# A minibinder against the immunity protein Imm1

## A helix and a strand on the target

Let us begin with a 93-residue minibinder and the way it sat against its target, the immunity protein Imm1 from Saccharothrix ecbatanensis.

The target sequence: MDHTEWETMMYVGDSEFRVTQEGPHPNHQLRVSVRPAYGFAALNYMDQEDPHLTIANSYNPIRPVPDVDLIFSGSTGTVFPRTAAISIVDARSALVEWLMTRKRPSCIQWRPYDAY

The starting binder: GSERIPEGIHVYDGISRERRRDGSPVVVLRIIVESSDRPFLIRLVNEFFDEVVEWQVNPLSPSEVRVRMRLEFETEAEAREFLRRFRRFLARQ

Predicted starting complex, target first:
């Protein structure tokens, strides 16, 4: 086959799924990190169709921030900012809300993702 | 030949065994579930939320969702016991 000719498809319109030249990608992803021994969790939500909060972390407005590190990525060892640590009860509610609605959970607060 | 995924659940799309730098075992489960099977997804979360250290939930297609669950253990025996419990949980669904 002559692989020097490619047809690149830009897929728009399905809120759950899109296709780019690099392949199919989900439009939404929810990540939850949990530390049960400390009673805290943190969430990251990616929404490729929300230009105001494309990638966001959970946000805890209470100060001082919890003294807990929550793994963002187990393979790289990166952690959430400590301001992302919320109660396990709230984190579970957020995950359940996402499963029911497929929209960024409204039952918790969010802030833009800051990568290190 | 092959076992088909039942409507509403796909059991174990994959199990990976990993180790942390200190040698402690890690289990990564990937489960593909029909996206409309919200009762199963909620039961899965309610059963394991406090034991799974990382959840990732990704649509794979308009009708399928992959749930990736990462669990960390102190010993291999704990990891094996978890996997037996997880299989029992799936069998009850």
């Amino acid at each position: 086959m002559d692989h020097t000719e490619w047809e690149t498809m830009m897929y728009v319109g399905d809120s759950e799924f899109r296709v780019t030249q690099e392949g199919p990608h989900p439009n939404h992803q929810l990540r939850v990190s949990v530390r049960p021994a400390y009673g805290f969790a943190a969430l990251n939500y990616m929404d490729q169709e929300d230009p105001h909060l494309t990638i966001a972390n959970s946000y805890n407005p209470i100060r001082p921030v919890p003294d807990v590190d929550l793994i963002f990525s187990g393979s790289t060892g990166t952690v959430f900012p400590r301001t992302a640590a919320i109660s396990i009860v709230d984190a579970r509610s957020a995950l359940v809300e996402w499963l029911m609605t497929r929209k960024r959970p409204s039952c918790i607060q969010w802030r833009p993702y800051d990568a290190y | 030949g092959s076992e088909r995924i039942p409507e509403g659940i796909h059991v174990y799309d994959g199990i990976s065994r990993e180790r942390r730098r200190d040698g402690s075992p890690v289990v990564v489960l990937r489960i593909i579930v029909e996206s409309s099977d919200r009762p199963f997804l909620i039961r899965l979360v309610n059963e394991f939320f406090d034991e799974v250290v990382e959840w990732q939930v990704n649509p794979l297609s308009p009708s399928e969702v992959r749930v990736r669950m990462r669990l960390e253990f102190e010993t291999e025996a704990e990891a094996r016991e978890f996997l037996r419990r997880f299989r029992r949980f799936l069998a009850r669904q």

Every structure and outcome here reflects a computer prediction, and none was measured in a laboratory.

The binder's third strand ran alongside a target strand, with Val53, Trp55 and Val57 making backbone hydrogen bonds to the target's Val34, Val32 and Leu30. Next to it, the binder's first helix laid Leu41, Ile42, Val45 and Phe49 against a largely hydrophobic target surface that included Leu95, Val96, Leu99 and Met100.

A script chose the substitutions. Each variant was built on the best design so far, which we will call the incumbent, and compared with it.

## The helix face and the paired strand

We start with V45L, in the binder's helix, where valine rested against the target's Leu95. The variant ranked worse, and no reliable binding arrangement emerged. Leucine is just as hydrophobic but reaches farther, so the likely trouble was a lack of room.

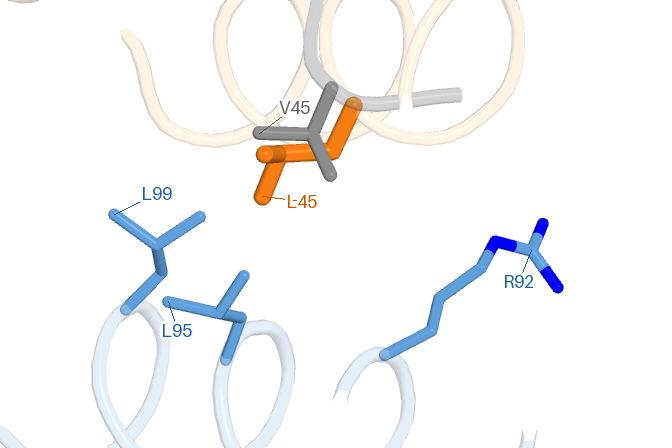
V45L is shown near the target's Arg92, Leu95 and Leu99, with the old side chain gray, the new one orange and target residues blue. Throughout, dashed lines are the polar contacts of just the one model drawn; the discussion ignores those that don't recur across predictions.

Next came F49L with W55Y. The binder's Phe49 nestled among the target's Val32, Val34, Ile88, Ala91, Arg92 and Leu95, while Trp55 lay against Val32. The predicted effect was negative, and the binder's placement became uncertain. Both replacements were smaller and may have left this hydrophobic patch underfilled, though their effects could not be separated.

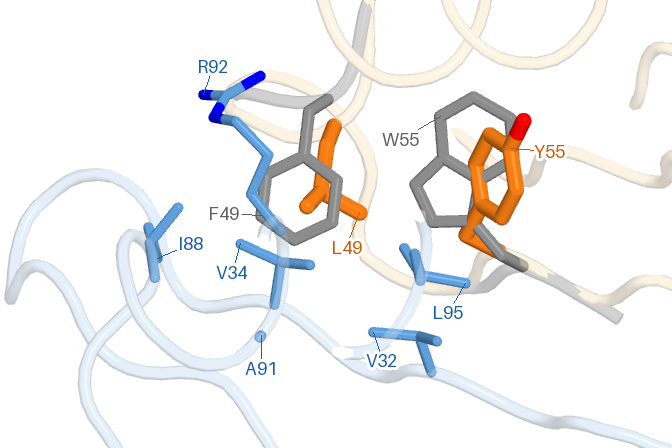
F49L and W55Y are shown with the target's Val32, Val34, Ile88, Ala91, Arg92 and Leu95.

N58A was paired with S63T. On the binder's strand, Asn58 hydrogen-bonded to the target's Gln29, whereas Ser63, in a loop, had no lasting partner. This pair was predicted to strengthen binding and was carried forward. The binder shifted: Ala58 touched the target's Pro26 and Gln29, Pro59 reached Glu16, and Thr63 stayed free. Perhaps a small side chain allowed a fit worth more than the hydrogen bond, although the threonine may also have contributed.

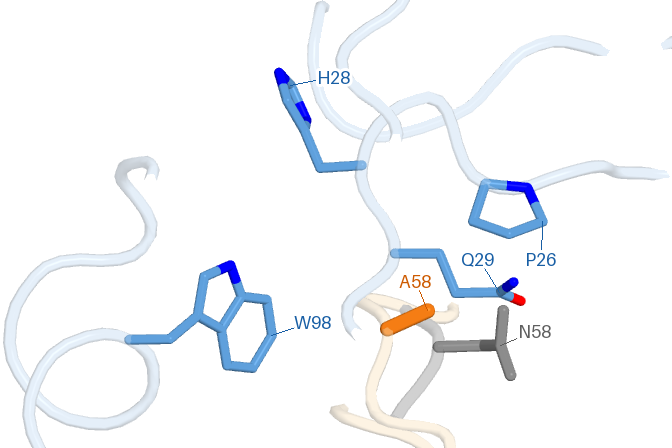
N58A is shown beside the target's Pro26, His28, Gln29 and Trp98.

Now consider W55S with R66W. The binder's Trp55 by then touched both Val32 and Leu95 of the target, and Arg66, on the fourth strand, made no regular contact. The variant ranked far worse, with no dependable docked structure. Serine could hardly fill the space of an indole ring, a plausible cause, though the new tryptophan could have interfered too.

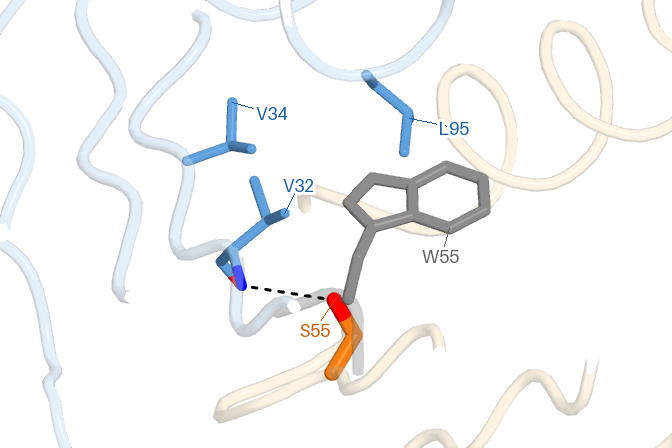
W55S is shown with the target's Val32, Val34 and Leu95.

E54P replaced a binder strand residue that formed a salt bridge with the target's Arg31. It was expected to reduce affinity sharply, and the prediction could not settle on a placement. Proline removed the charge, but it also lacks a backbone amide hydrogen and probably distorted the strand in the middle of its pairing.

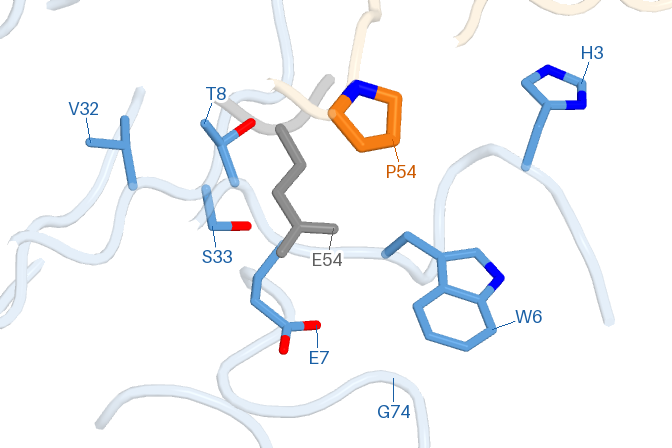
E54P is shown with nearby target residues, including Trp6, Val32 and Ser33.

## The two ends of the helix and the strand beside it

R38E and D50E altered opposite ends of the binder's helix. Arg38 hydrogen-bonded to the backbone of the target's Leu99 and Met100, but lay near the similarly charged Arg102. Asp50 touched the target's Pro36. The variant ranked better and became the incumbent. Glu38 only grazed its neighbours and Glu50 reached the target's Ile88, while contacts from Ile42 to Val96 and from Pro59 to Glu16 lapsed. Relief of charge repulsion was one plausible benefit, and the longer reach at position 50 another.

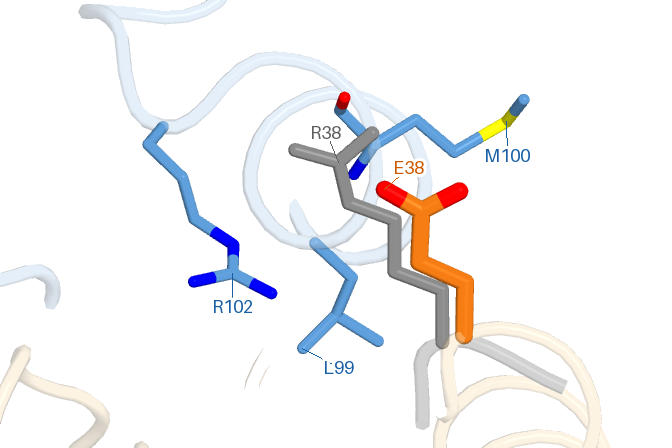
R38E is shown near the target's Leu99, Met100 and Arg102.

E38A then came with V57T. The binder's Glu38 had only marginal contacts, while Val57 sat against the target's Leu30, Leu95 and Trp98. The changes were predicted to destabilize the complex. Ala38 touched Met100, and Thr57 kept its backbone pairing and Trp98 but lost side-chain contact with both leucines. Threonine resembles valine in shape, so its hydroxyl may have been unwelcome in this greasy spot. Losing the negative charge near Arg102 could also have mattered.

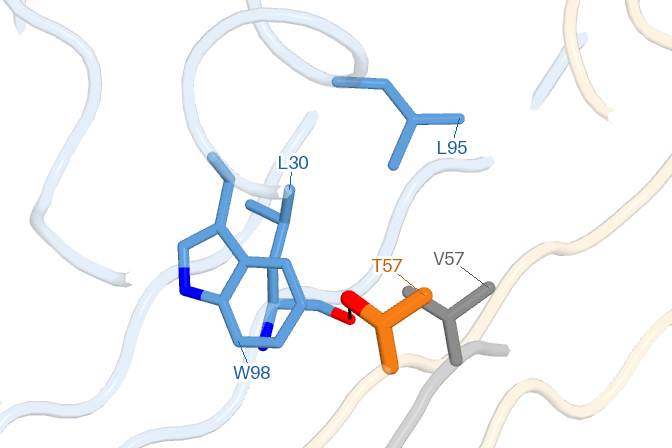
V57T is shown with the target's Leu30, Leu95 and Trp98.

V45Y and P59M changed the binder's Val45, which touched the target's Leu95 and Leu99, and Pro59, which touched His28 and Trp98. The predicted effect was strongly negative, leaving no trustworthy model of the complex. Crowding at position 45 would fit the earlier leucine result, though giving up proline's rigidity may have added to the cost.

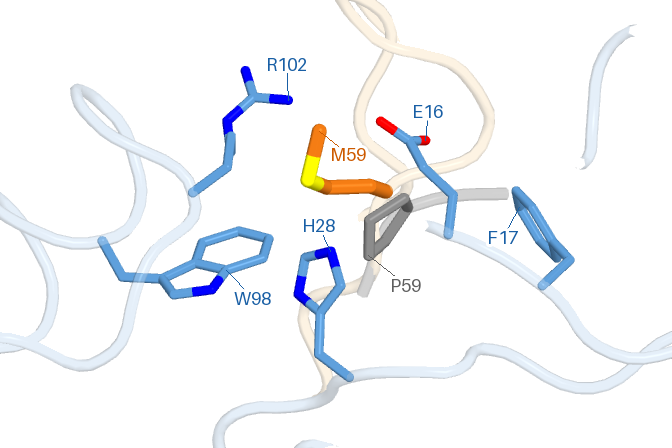
P59M is shown with the variant laid onto the earlier design's pose, near the target's Glu16, Phe17, His28, Trp98 and Arg102.

Then came E50F with V53S. The binder's Glu50 touched the target's Ile88, and Val53 made backbone hydrogen bonds with Val34 and Arg35. Binding was predicted to weaken. Phe50 touched both Ile88 and Arg92, while Ser53 kept the Val34 pairing but lost the bond to Arg35. Serine favors strands less than valine does, so a looser strand may have outweighed the added contact.

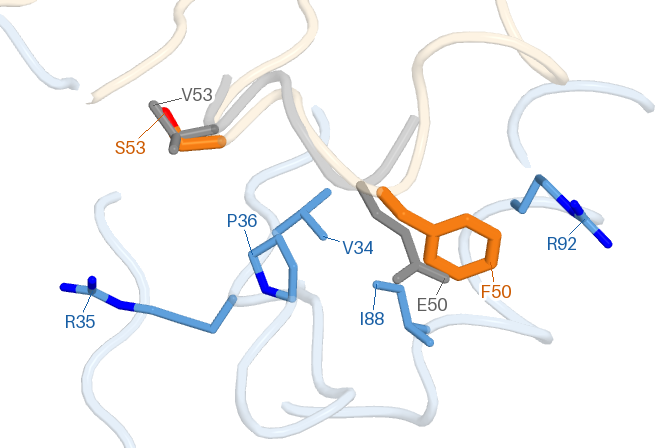
V53S and E50F are shown with the target's Val34, Arg35, Pro36, Ile88 and Arg92.

E50I revisited that glutamate beside the target's Ile88, together with S61R at a binder loop residue that brushed Phe17. The ranking was essentially unchanged, and the incumbent stayed. Ile50 touched the target's Pro36 instead, Arg61 found no regular partner, and Ile42 regained Val96. Position 50 apparently did not demand a negative charge.

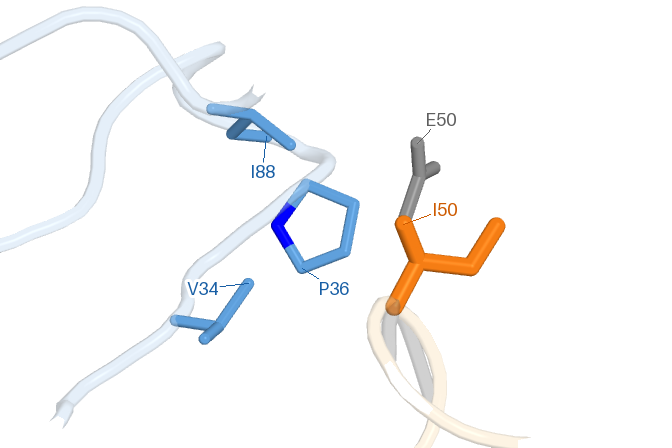
E50I is shown near the target's Val34, Pro36 and Ile88.

## The strand and its flanking loops

P62W and E72D changed a binder loop and the fourth strand, at positions with no persistent target contact. The pair ranked far worse. Trp62 reached the target's Pro24, but the binder moved, losing contacts from Ser35 to Arg102, Val45 to Leu99 and Gln56 to Arg31. Asp72 remained unengaged. Proline may have been shaping the loop in a way that supported the interface.

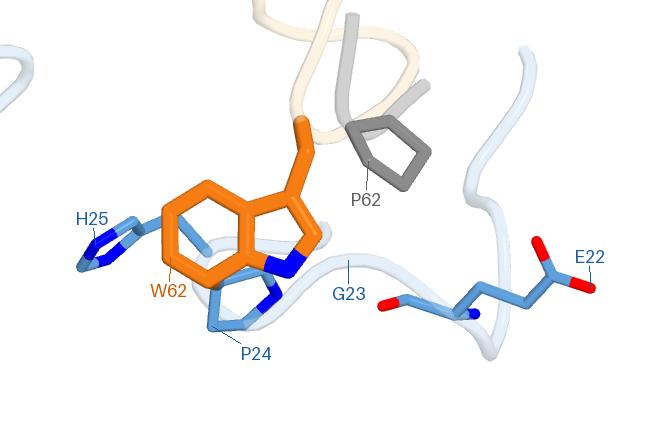
P62W is shown with the old binder laid onto the new pose, near the target's Glu22, Gly23, Pro24 and His25.

With E54D and A58V we return to the binder's strand, where Glu54 paired with the target's Arg31 and Ala58 touched Pro26 and Gln29. These substitutions were expected to reduce affinity. Both positions kept their partners, and the binder's Gln56 traded its Arg31 contact for a hydrogen bond to Gln29. The contacts offered no clear explanation, though a shorter acid or a bulkier residue at 58 could have strained the fit.

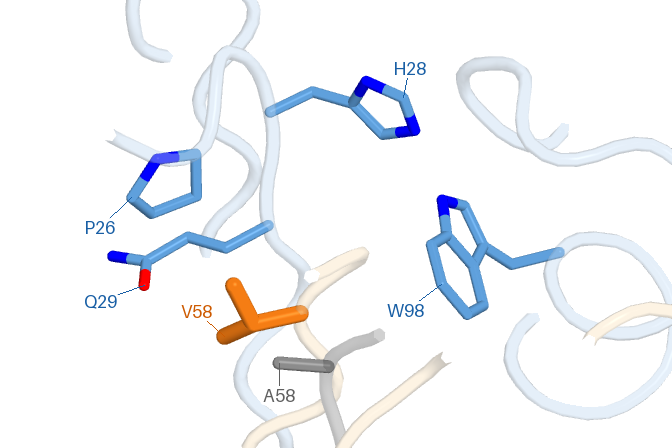
A58V is shown beside the target's Pro26, His28, Gln29 and Trp98.

V52I added a single methylene group in the loop before that strand, where the binder's valine skimmed the target's Val34. The predicted effect was negative. Isoleucine made equally faint contact, but the binder shifted, separating Val45 from the target's Leu99 and Ala58 from Pro26. The extra bulk may have acted indirectly, through the binder's own packing.

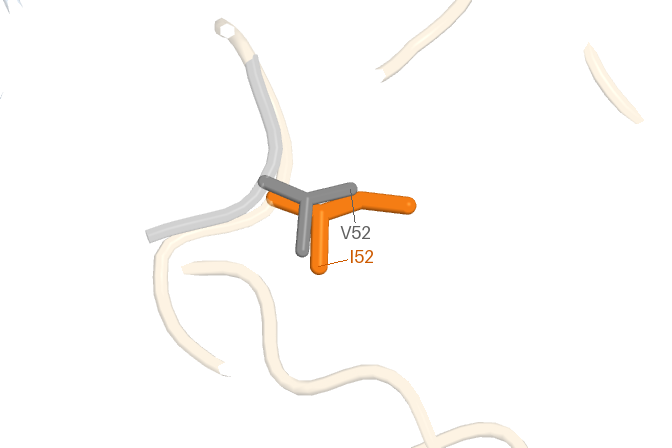
V52I is shown with the old binder laid onto the new pose and no target residue near enough to draw.

A58L was combined with P62D. The binder's Ala58 lay against the target's Pro26 and Gln29, and Pro62 had no regular partner. The complex was predicted to be greatly destabilized. Leu58 kept only Pro26, Asp62 approached the target's similarly charged Glu16, and Val57 lost side-chain contact with Leu30 and Leu95. Crowding, repulsion and a more flexible loop were all possible causes.

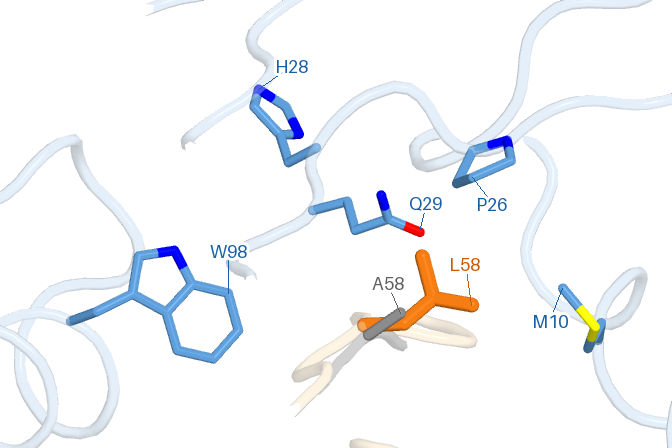
A58L is shown with the target's Met10, Pro26, His28, Gln29 and Trp98.

## The helix and its neighbouring strands

E38F and V65Y introduced aromatic rings. The binder's Glu38 lay at the fringe of the target's Leu99, Met100 and Arg102, and Val65, on the fourth strand, touched Trp98. The variant ranked worse. Phe38 settled against Leu99 and Met100, and Tyr65 added hydrogen bonds to Arg102 and the Leu99 backbone. However, the binder's Ile42 traded Met100 for Val96, Val45 lost Leu99, and Asn46 lost its hydrogen bond to Arg92. The rings may have won their contacts at the expense of the helix's seating.

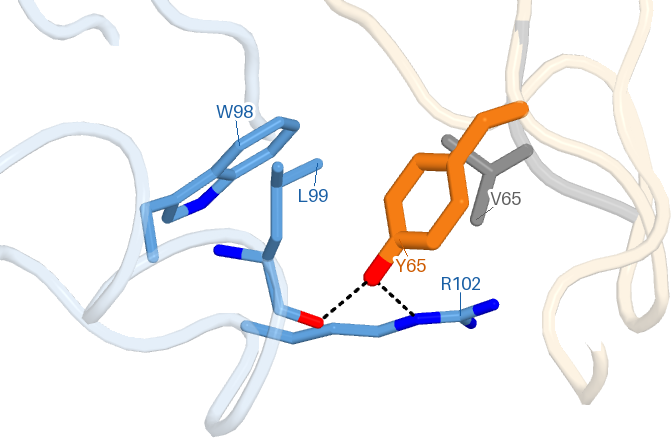
V65Y is shown with the target's Trp98, Leu99 and Arg102.

F49D came with R70T. The binder's Phe49 filled the pocket between the target's Val32, Val34 and the helix bearing Leu95, while Arg70 had no lasting contact. Binding was predicted to weaken drastically, and no credible placement was found. Burying a charge among hydrophobic side chains is costly, making aspartate the likelier culprit.

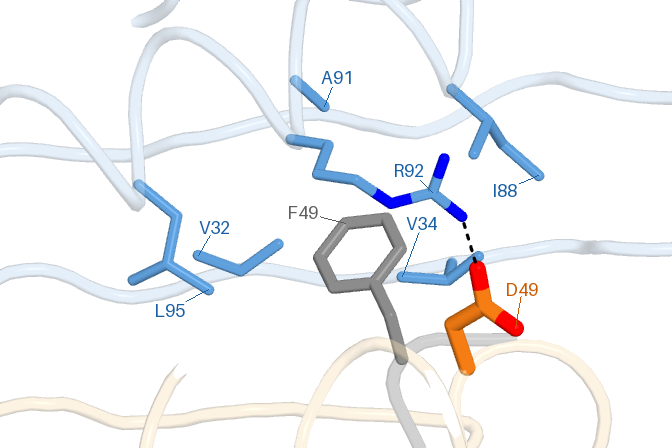
F49D is shown with the target's Val32, Val34, Ile88, Ala91, Arg92 and Leu95.

E47R reversed a charge on the binder's helix, at a position without steady target contact. It was expected to enhance affinity greatly, and the variant became the incumbent. Arg47 had no steady partner either, but Glu38 now touched the target's Met100 and Ile42 gained Val96 and Leu99, while Ser35 lost its bond to Arg102. Longer-range electrostatics or a change within the helix might have been responsible, but the contacts did not reveal the cause.

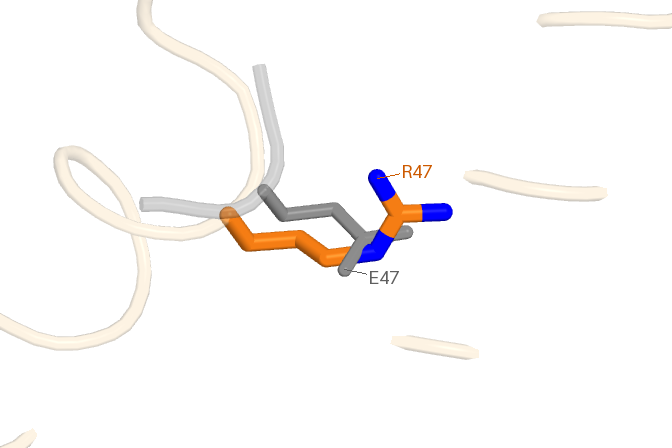
E47R is shown with no target residue near enough to draw.

V52N and V57A replaced the binder's Val52, lightly touching the target's Val34, and Val57, seated against Leu30, Leu95 and Trp98. This variant ranked far worse. The binder moved, with Asn52 meeting the target's Pro36 and Ala57 pairing with the backbone of Met9 and Met10 instead of Leu30. Ile42 and Asn46 also lost contacts. As with threonine, weaker hydrophobic anchoring at 57 was a plausible cause, although position 52 had proved sensitive by itself.

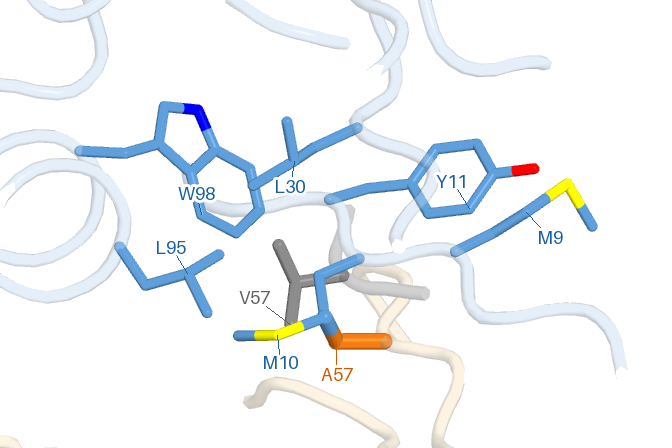
V57A is shown with the target's Met9, Met10, Tyr11, Leu30, Leu95 and Trp98.

## The whole interface

The best design overall carried R38E, E47R, D50E, N58A and S63T. It ranked far better than the start, and its interface was predicted with confidence.

Its sequence: GSERIPEGIHVYDGISRERRRDGSPVVVLRIIVESSDEPFLIRLVNRFFEEVVEWQVAPLSPTEVRVRMRLEFETEAEAREFLRRFRRFLARQ

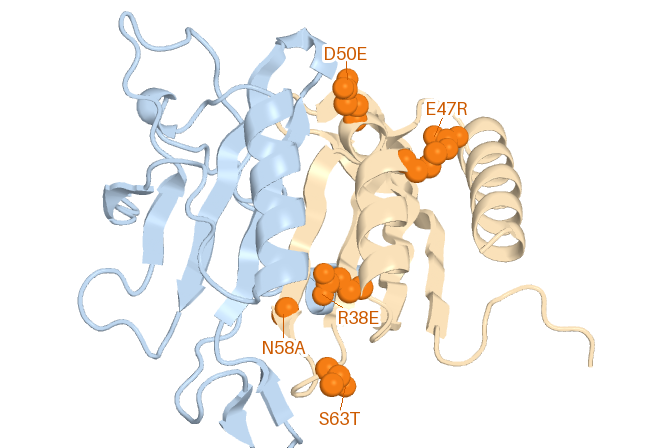
The whole final complex is shown with the target pale blue, the binder pale orange and side chains that differ from the start as orange spheres.

So what does this target want? The predictions favored a binder strand paired with the target's Leu30, Val32 and Val34, beside a hydrophobic helix face covering Leu95, Val96, Leu99 and Met100. In the binder, that meant large aromatics at Phe49 and Trp55, compact hydrophobic valines at 45 and 57, a strand-friendly Val53, and Glu54 facing the target's Arg31.

Around that core, the predictions favored a small residue at 58, glutamate at 38 near the target's Arg102, and the original Val52, Pro59 and Pro62, while position 50 seemed more tolerant. Much of this evidence came from paired substitutions. Arg47 was the one gain isolated to a single substitution, despite having no steady contact with the target.

The predictions argued against proline at 54, extra bulk at 45 or 58, and small or polar residues in the hydrophobic core. They also disfavored large side chains at the rim whose new contacts came with losses along the central helix and strand.